How does a small helical protein hold a surface that is greasy in one stretch and positively charged in the next? That is the problem posed by this site on the YcgL domain-containing protein COA71_12265 from Gammaproteobacteria. Its strands offer oily side chains and backbone groups that polar side chains can reach, while lysines and arginines crowd the edges. Every structure here is modelled, not measured, and "binding" always means a computed prediction.

Target sequence: MKPVLCTIYKGSREDALYLYVAKSNDLSQLPEELMSRMGELKKVMTLILSTDRKLARVKAETVLEEIEKNGYFLQLPPEFDPAVITYGS
Starting binder sequence: SNLLLIYEFHDEAMELLAADGGGGIEKLIRIQAKNKKLQKLYDKVEDSDGKDKKVDKEYVRAFRKVLKKALKKPKNKKKLDKIADAVIKKIDQ

Backbone model:
Amino acid sequence: MKPVLCTIYKGSREDALYLYVAKSNDLSQLPEELMSRMGELKKVMTLILSTDRKLARVKAETVLEEIEKNGYFLQLPPEFDPAVITYGS
Amino acid sequence: SNLLLIYEFHDEAMELLAADGGGGIEKLIRIQAKNKKLQKLYDKVEDSDGKDKKVDKEYVRAFRKVLKKALKKPKNKKKLDKIADAVIKKIDQ
Repeated sequence: MKPVLCTIYKGSREDALYLYVAKSNDLSQLPEELMSRMGELKKVMTLILSTDRKLARVKAETVLEEIEKNGYFLQLPPEFDPAVITYGS
Repeated sequence: SNLLLIYEFHDEAMELLAADGGGGIEKLIRIQAKNKKLQKLYDKVEDSDGKDKKVDKEYVRAFRKVLKKALKKPKNKKKLDKIADAVIKKIDQ
């Protein structure tokens, strides 16, 4: 799989909420509900993501798969209470 | 344009943070996102499209300094210095 340039944004509404978008894509393609949740976007950095990196490969694979499927990857803040068990419905 | 060199530097830093026992991608992003000086310098790099060598080098030096403090293992601090020096040398070419 060839490398992807991925731009990461942070929004003005929530700390620790990061949006990953392929640099070649523009933001107008993203769902309005997502953009409303983010608020004003500020570019944090651009990364080269690929599956060639041993140590970072699993995370990069997840991000790249989501970008291909949905046009973005949204990194949520960590769970506030990790002792809570979520049951699948 | 030096943007690709800057993005390659971010990629190498991501791998070093992962090798140092942290989450590579998430930790790199948080380090950048929480440092106002780095954000201002990165904005200048992007605004100049990586064509201002002075700003590009200043960004790499500033990020190296912050990353070096975040890395715990001496071997990874040493690798970071080598990576940053190589990037700065290429920007000067």

On the target, L5, I8, M45, L47 and I48 form the greasy part, with Y18 and Y20 nearby. K42 and K43 lie on one side, and a loop carries R53, L55, A56 and R57. The binder is a bundle of four helices. The starting design is the first template. A mutation is kept only if computed binding goes up; otherwise the template stays as it is.

**Step 1: G23->A**

Q: Binder residue G23 sits in the loop between helices 1 and 2. What does adding a methyl group there do?

A: Predicted binding is essentially unchanged, and the template stays. Neither G23 nor A23 makes steady contact with the target, so there is little for the mutation to alter.

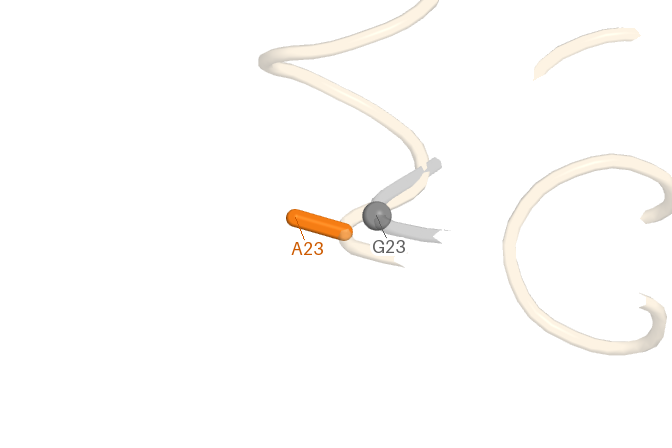
Close-up of G23->A, with the old side chain gray and the new one orange; no target residue (these are blue where shown) is close enough to be drawn. These views use one predicted model apiece and draw its polar contacts as dashes; some don't hold up in repeat predictions, and the text doesn't count them.

**Step 2: L4->W**

Q: L4 lies near the start of binder helix 1. Does a large aromatic side chain serve better there?

A: The modelled interaction is no stronger or weaker, so L4 remains. L4 only grazes target I48, whereas W4 lies against both L5 and I48. The extra greasy contact brings no predicted gain.

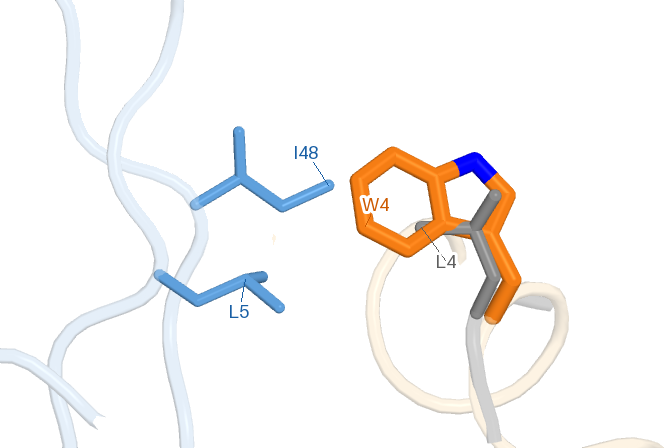
Close-up of L4->W beside target residues L5 and I48.

**Step 3: M14->L, Y42->R, E46->D**

Q: One mutation is in helix 1 and two are in helix 3. How does the set fare?

A: It is predicted to impair binding, and the template stays. Y42 rests on V44 and M45 and its side chain hydrogen-bonds to the backbone of T46. R42 instead bonds to the backbone of K43 and V44. D46 keeps the salt bridge with K43, and L14 touches L55. Placing a positive charge beside K43 may hurt, but the whole binder also shifts, so no single mutation can be blamed.

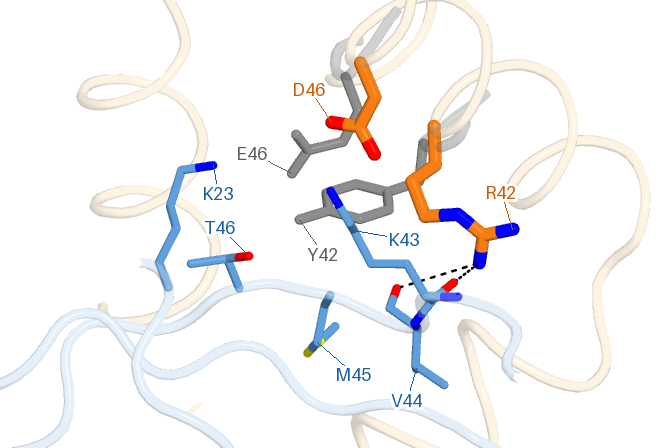
Close-up of Y42->R and E46->D near target residues K23, K43, V44, M45 and T46.

**Step 4: E8->L, Y42->W**

Q: Helix 1 loses a charge, and helix 3 swaps one aromatic for another. What follows?

A: Computed binding goes up, and both mutations enter the template. E8 hardly meets I48, while L8 sits firmly against it. W42 keeps its hold on M45 but gives up Y42's contact with V44 and its hydrogen bond to T46. Greasy side chains suit I48 and M45, which probably helps, though the two contributions can't be separated here.

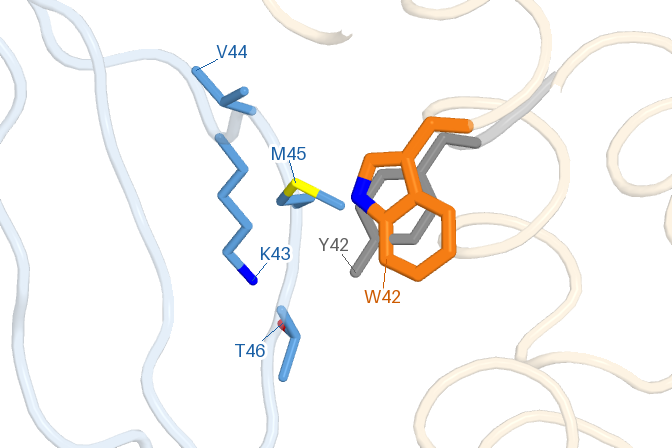
Close-up of Y42->W near target residues K43, V44, M45 and T46.

**Step 5: Y7->F, D11->G**

Q: Both positions are in helix 1. What happens when Y7 loses its hydroxyl and D11 its whole side chain?

A: The pair is predicted to bind more weakly, so the template stands. F7 still covers L5, T46 and I48. D11 has only a light touch on I48, and G11 gains a hydrogen bond from its own backbone to R53. Glycine tends to loosen helices, which may outweigh that gain, but the loss can't be assigned to either mutation.

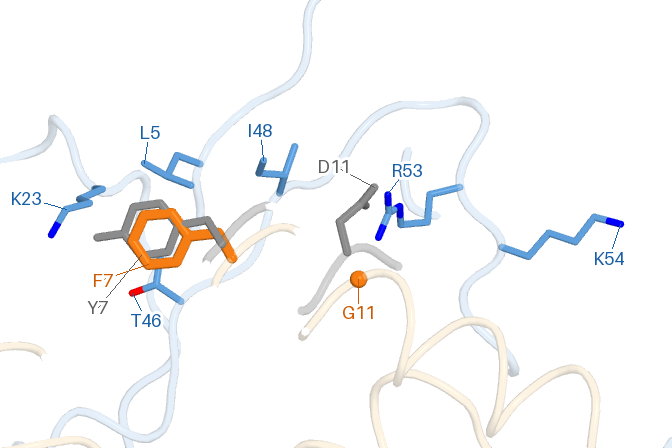
Close-up of Y7->F and D11->G near target residues L5, K23, T46, I48, R53 and K54.

**Step 6: Y7->L, A19->I, W42->D**

Q: Two changes in helix 1 add or reshape greasy side chains, and one in helix 3 brings in a negative charge. What is the result?

A: The modelled interaction gets weaker, and the template is kept. L7 holds L5, T46 and I48 and adds L47, while I19 finds no steady partner. D42 only skims V44 and M45, where W42 rested on M45. A charged side chain is a poor match for methionine, a likely part of the loss within this set.

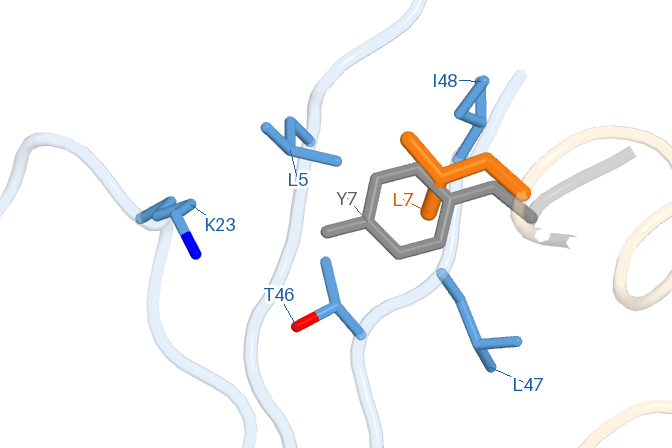
Close-up of Y7->L near target residues L5, K23, T46, L47 and I48.

**Step 7: L8->Q, W42->F**

Q: Position 8 turns polar, and position 42 keeps a smaller aromatic ring. Is this pair an improvement?

A: No, computed binding goes down, and L8 and W42 stay. Yet Q8 still reaches I48, and F42 touches K43, V44 and M45, more of the target than W42 does. The contacts don't account for the drop, and the pair leaves open which mutation matters.

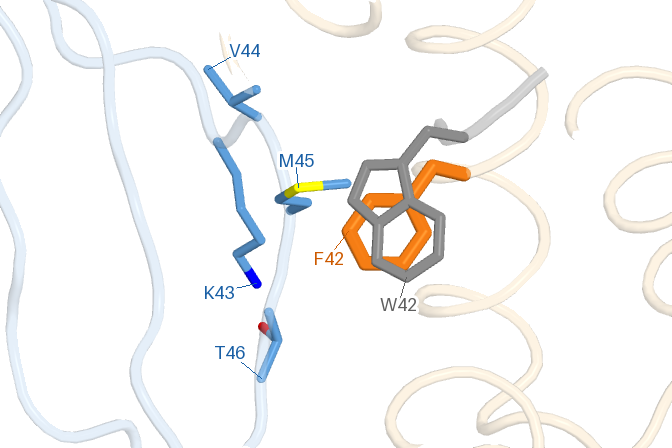
Close-up of W42->F near target residues K43, V44, M45 and T46.

**Step 8: E26->Q**

Q: E26 is in helix 2. What if it keeps nearly the same shape but loses its charge?

A: Predicted binding barely moves, and the template keeps E26. The salt bridge with K59 disappears, but Q26 still lies along K59 and Q75. That charge pair seems to add little by itself.

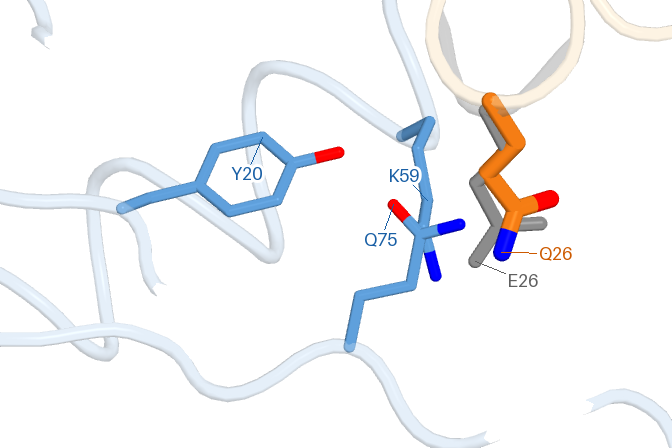
Close-up of E26->Q near target residues Y20, K59 and Q75.

**Step 9: D11->T, I25->E, K34->E**

Q: Helix 1 receives a threonine, and helix 2 receives two glutamates. How does the trio compare?

A: It is predicted to improve binding, and all three mutations join the template. T11's side chain hydrogen-bonds to the backbone of I48 and lies against R53. I25 had spread over Y20, L49, A56, K59 and A60; E25 instead touches L55 and A56 and bonds to the backbone of A56 and R57. E34 meets nothing on the target. Negative charge near the arginine-bearing loop is a plausible help, but the credit is shared.

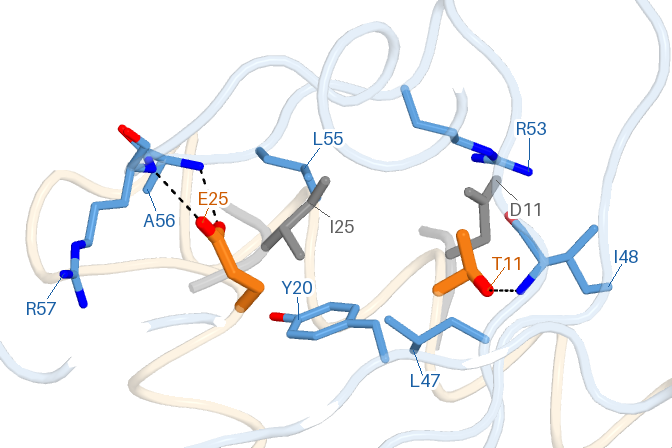
Close-up of I25->E and D11->T near target residues Y20, L47, I48, R53, L55, A56 and R57.

**Step 10: E15->K, R30->Y**

Q: Position 15 in helix 1 reverses its charge, and position 30 in helix 2 becomes aromatic. What does this do?

A: The modelled interaction becomes much weaker, and the template is unchanged. E15 forms a salt bridge with R53 and hydrogen-bonds to the backbone of K54. K15 sets like charge near R53, so repulsion is the likely trouble. Y30 finds I85, a contact that does not rescue the pair.

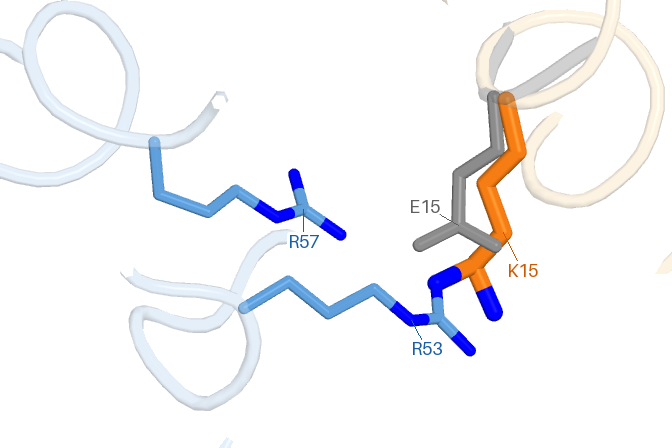
Close-up of E15->K near target residues R53 and R57, with the old binder laid onto the new pose.

**Step 11: D56->N**

Q: D56 is in helix 4. Does removing its charge matter?

A: Yes, the mutant is predicted to bind more tightly, and N56 enters the template. Neither D56 nor N56 steadily touches the target, so the contacts offer no explanation. The mutation acts alone, though, so the gain belongs to it.

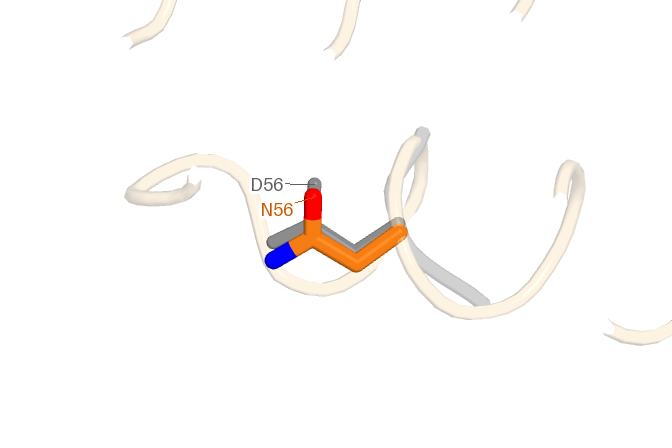
Close-up of D56->N, with no target residue close enough to be drawn.

**Step 12: L4->Y, T11->W, L28->E**

Q: Two aromatics go into helix 1 and a glutamate into helix 2. Can the site take them?

A: Predicted binding is far weaker, so none is kept. Y4 still meets L5. W11 covers I48 and R53 but loses T11's hydrogen bond to the I48 backbone. E28 remains against M45, where a charge replaces a greasy leucine. That mismatch may weigh heavily, but the set does not isolate it.

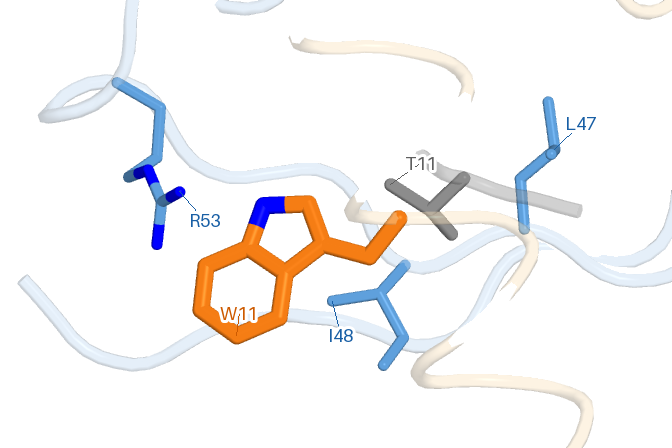
Close-up of T11->W near target residues L47, I48 and R53.

**Step 13: E26->N, I29->M, E46->D**

Q: Two mutations in helix 2 and one in helix 3 make modest changes in size or charge. What is their joint effect?

A: Computed binding stays level, and the template keeps its residues. N26 gives up the salt bridge with R57, M29 covers the same I8, Y18 and V44 as I29, and D46 retains its salt bridge with K43. Similar chemistry at 29 and 46 may explain the small effect.

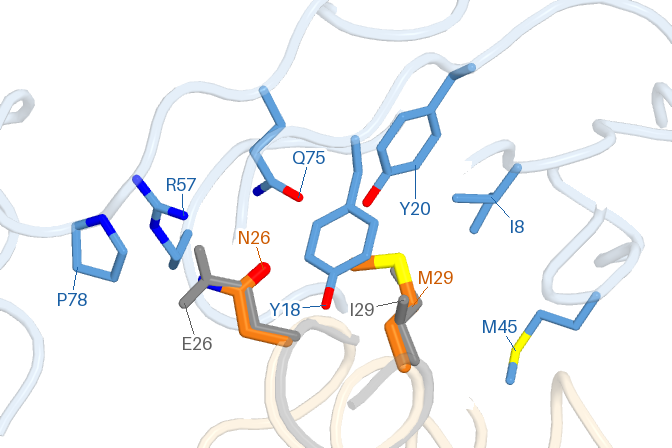
Close-up of I29->M and E26->N near target residues I8, Y18, Y20, M45, R57, Q75 and P78.

**Step 14: A13->L, G23->A**

Q: The loop mutation from the first step returns, now with a larger side chain in helix 1. Does the pair help?

A: No, it is predicted to impair binding, and the template stands. Neither A13 nor L13 steadily touches the target, and A23 only brushes A56 and R57. Since G23->A alone is neutral in the starting design, A13->L is the likelier cause, but the contacts don't show why.

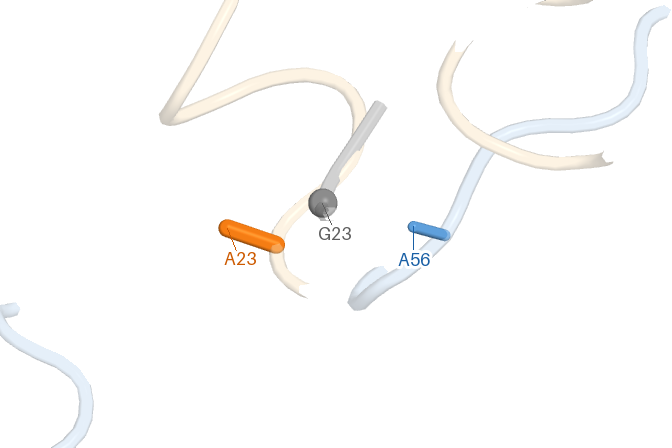
Close-up of G23->A near target residue A56.

**Step 15: E15->A, E26->H**

Q: Two glutamates, one in helix 1 and one in helix 2, are replaced. How much do they matter?

A: Together, a great deal: computed binding drops sharply, and both glutamates stay. A15 loses the salt bridge with R53 and the hydrogen bond to the K54 backbone. H26 trades a salt bridge with R57 for contact with Y18 and P78. Losing negative charge beside the arginines probably hurts, though the two losses are not separated.

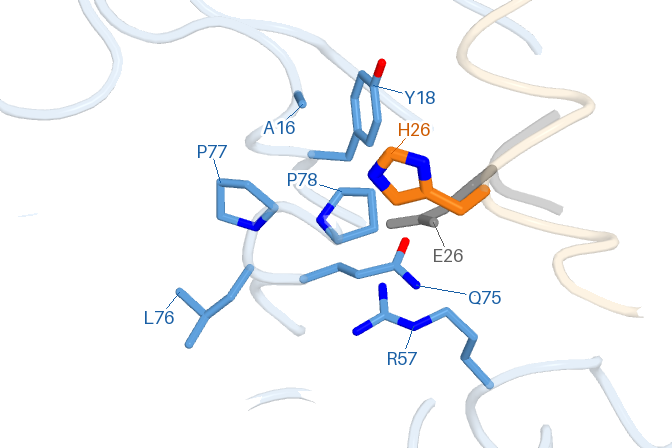
Close-up of E26->H near target residues A16, Y18, R57, Q75, L76, P77 and P78.

**Step 16: L8->Q**

Q: What does L8 in helix 1 contribute when it is tested by itself?

A: Something useful, because Q8 is predicted to bind more weakly and L8 stays. Both side chains only graze I48 and R53, so the contacts look alike. The likely difference is polarity, since glutamine gains less than leucine beside greasy I48.

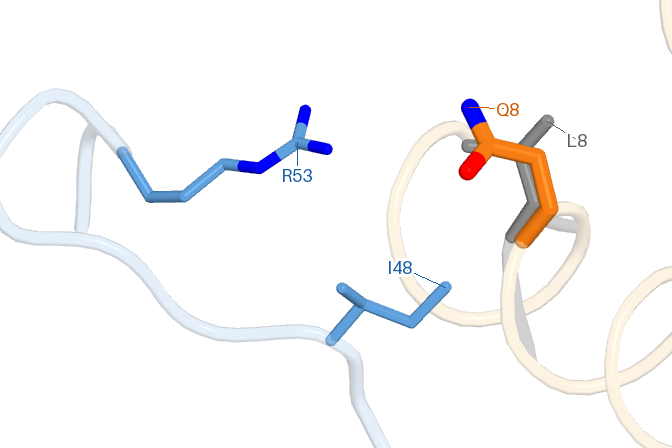
Close-up of L8->Q near target residues I48 and R53.

**Step 17: H10->Q, Q32->F**

Q: A histidine in helix 1 becomes glutamine, and a glutamine in helix 2 becomes phenylalanine. What changes?

A: The modelled interaction gets much weaker, and the template is kept. Q10 preserves H10's contact with M45 and its hydrogen bond to the T46 backbone. F32 touches V44 but loses Q32's contact with M45 and its bond to the V44 backbone. Phenylalanine's side chain cannot hydrogen-bond that way, making Q32->F the stronger suspect, not a proven one.

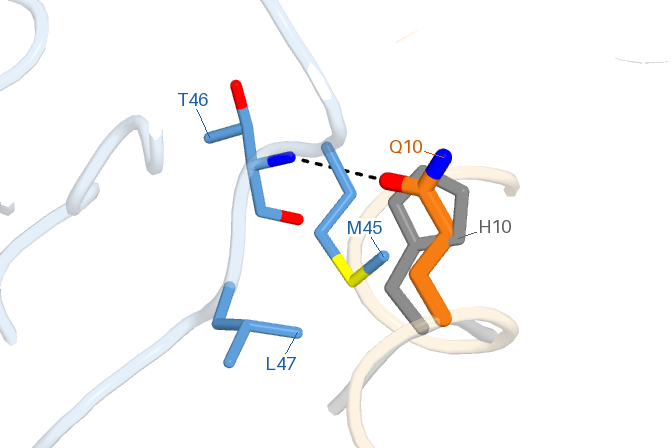
Close-up of H10->Q near target residues M45, T46 and L47.

**Step 18: Y7->N, H10->Y**

Q: Two neighbors on helix 1 change character, one from aromatic to small and polar, the other from histidine to tyrosine. What is the outcome?

A: Predicted binding is far weaker, and Y7 and H10 remain. Y7 covers L5, K23, T46 and I48; N7 loses L5 and K23 while bonding to the backbone of T46 and I48. Y10 gains L47 but drops H10's bond to the T46 backbone. Less greasy cover at position 7 is a likely cost, shared in some unknown measure with position 10.

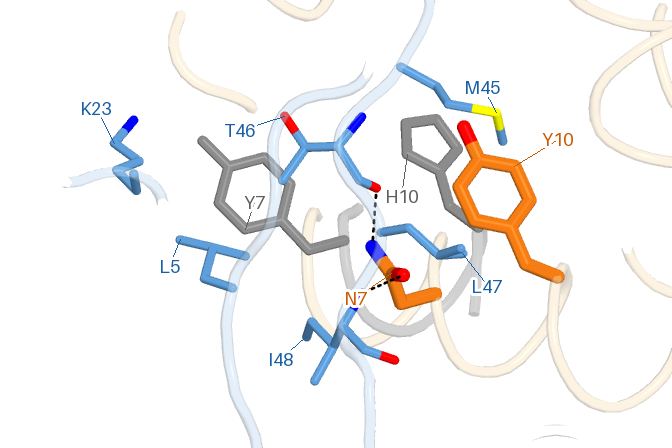
Close-up of Y7->N and H10->Y near target residues L5, K23, M45, T46, L47 and I48.

**The overall best**

The best design is the template from step 11. It carries E8->L, D11->T, I25->E, K34->E, Y42->W and D56->N, and its predicted binding is far stronger than the starting design's.

Final binder sequence: SNLLLIYLFHTEAMELLAADGGGGEEKLIRIQAENKKLQKLWDKVEDSDGKDKKVNKEYVRAFRKVLKKALKKPKNKKKLDKIADAVIKKIDQ

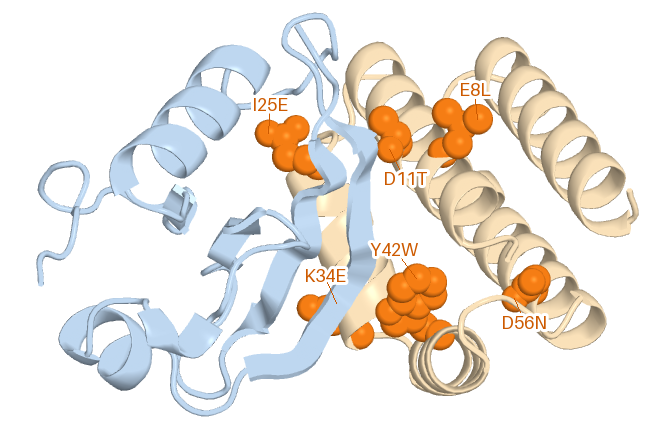
The whole final complex, with the target pale blue, the binder pale orange, and the side chains that differ from the start shown as orange spheres.

**What this target wants from a binder**

The predictions favor a greasy face for the strands. Y7 covers L5 and I48, and every set that replaces it does worse, always with other mutations present. Leucine beats glutamine at position 8 when tested alone. L28 and W42 meet M45; the sets that put a charge at either position fall, though never in isolation.

They also favor polar side chains that reach the strand backbone: H10 at T46, T11 at I48 and Q32 at V44. Near the loop, negative charge looks suitable. E15 faces R53, and both sets that remove it fall sharply; E25 arrives in a set that improves. Not every charge pair counts, since E26->Q is neutral.

What to avoid, on this evidence, is positive charge near R53, charge against M45, and the loss of backbone hydrogen bonds in exchange for bulk. More contact is not a reliable guide either: L4->W adds some without a predicted gain, while D56->N helps without touching the target, for reasons the model leaves unexplained.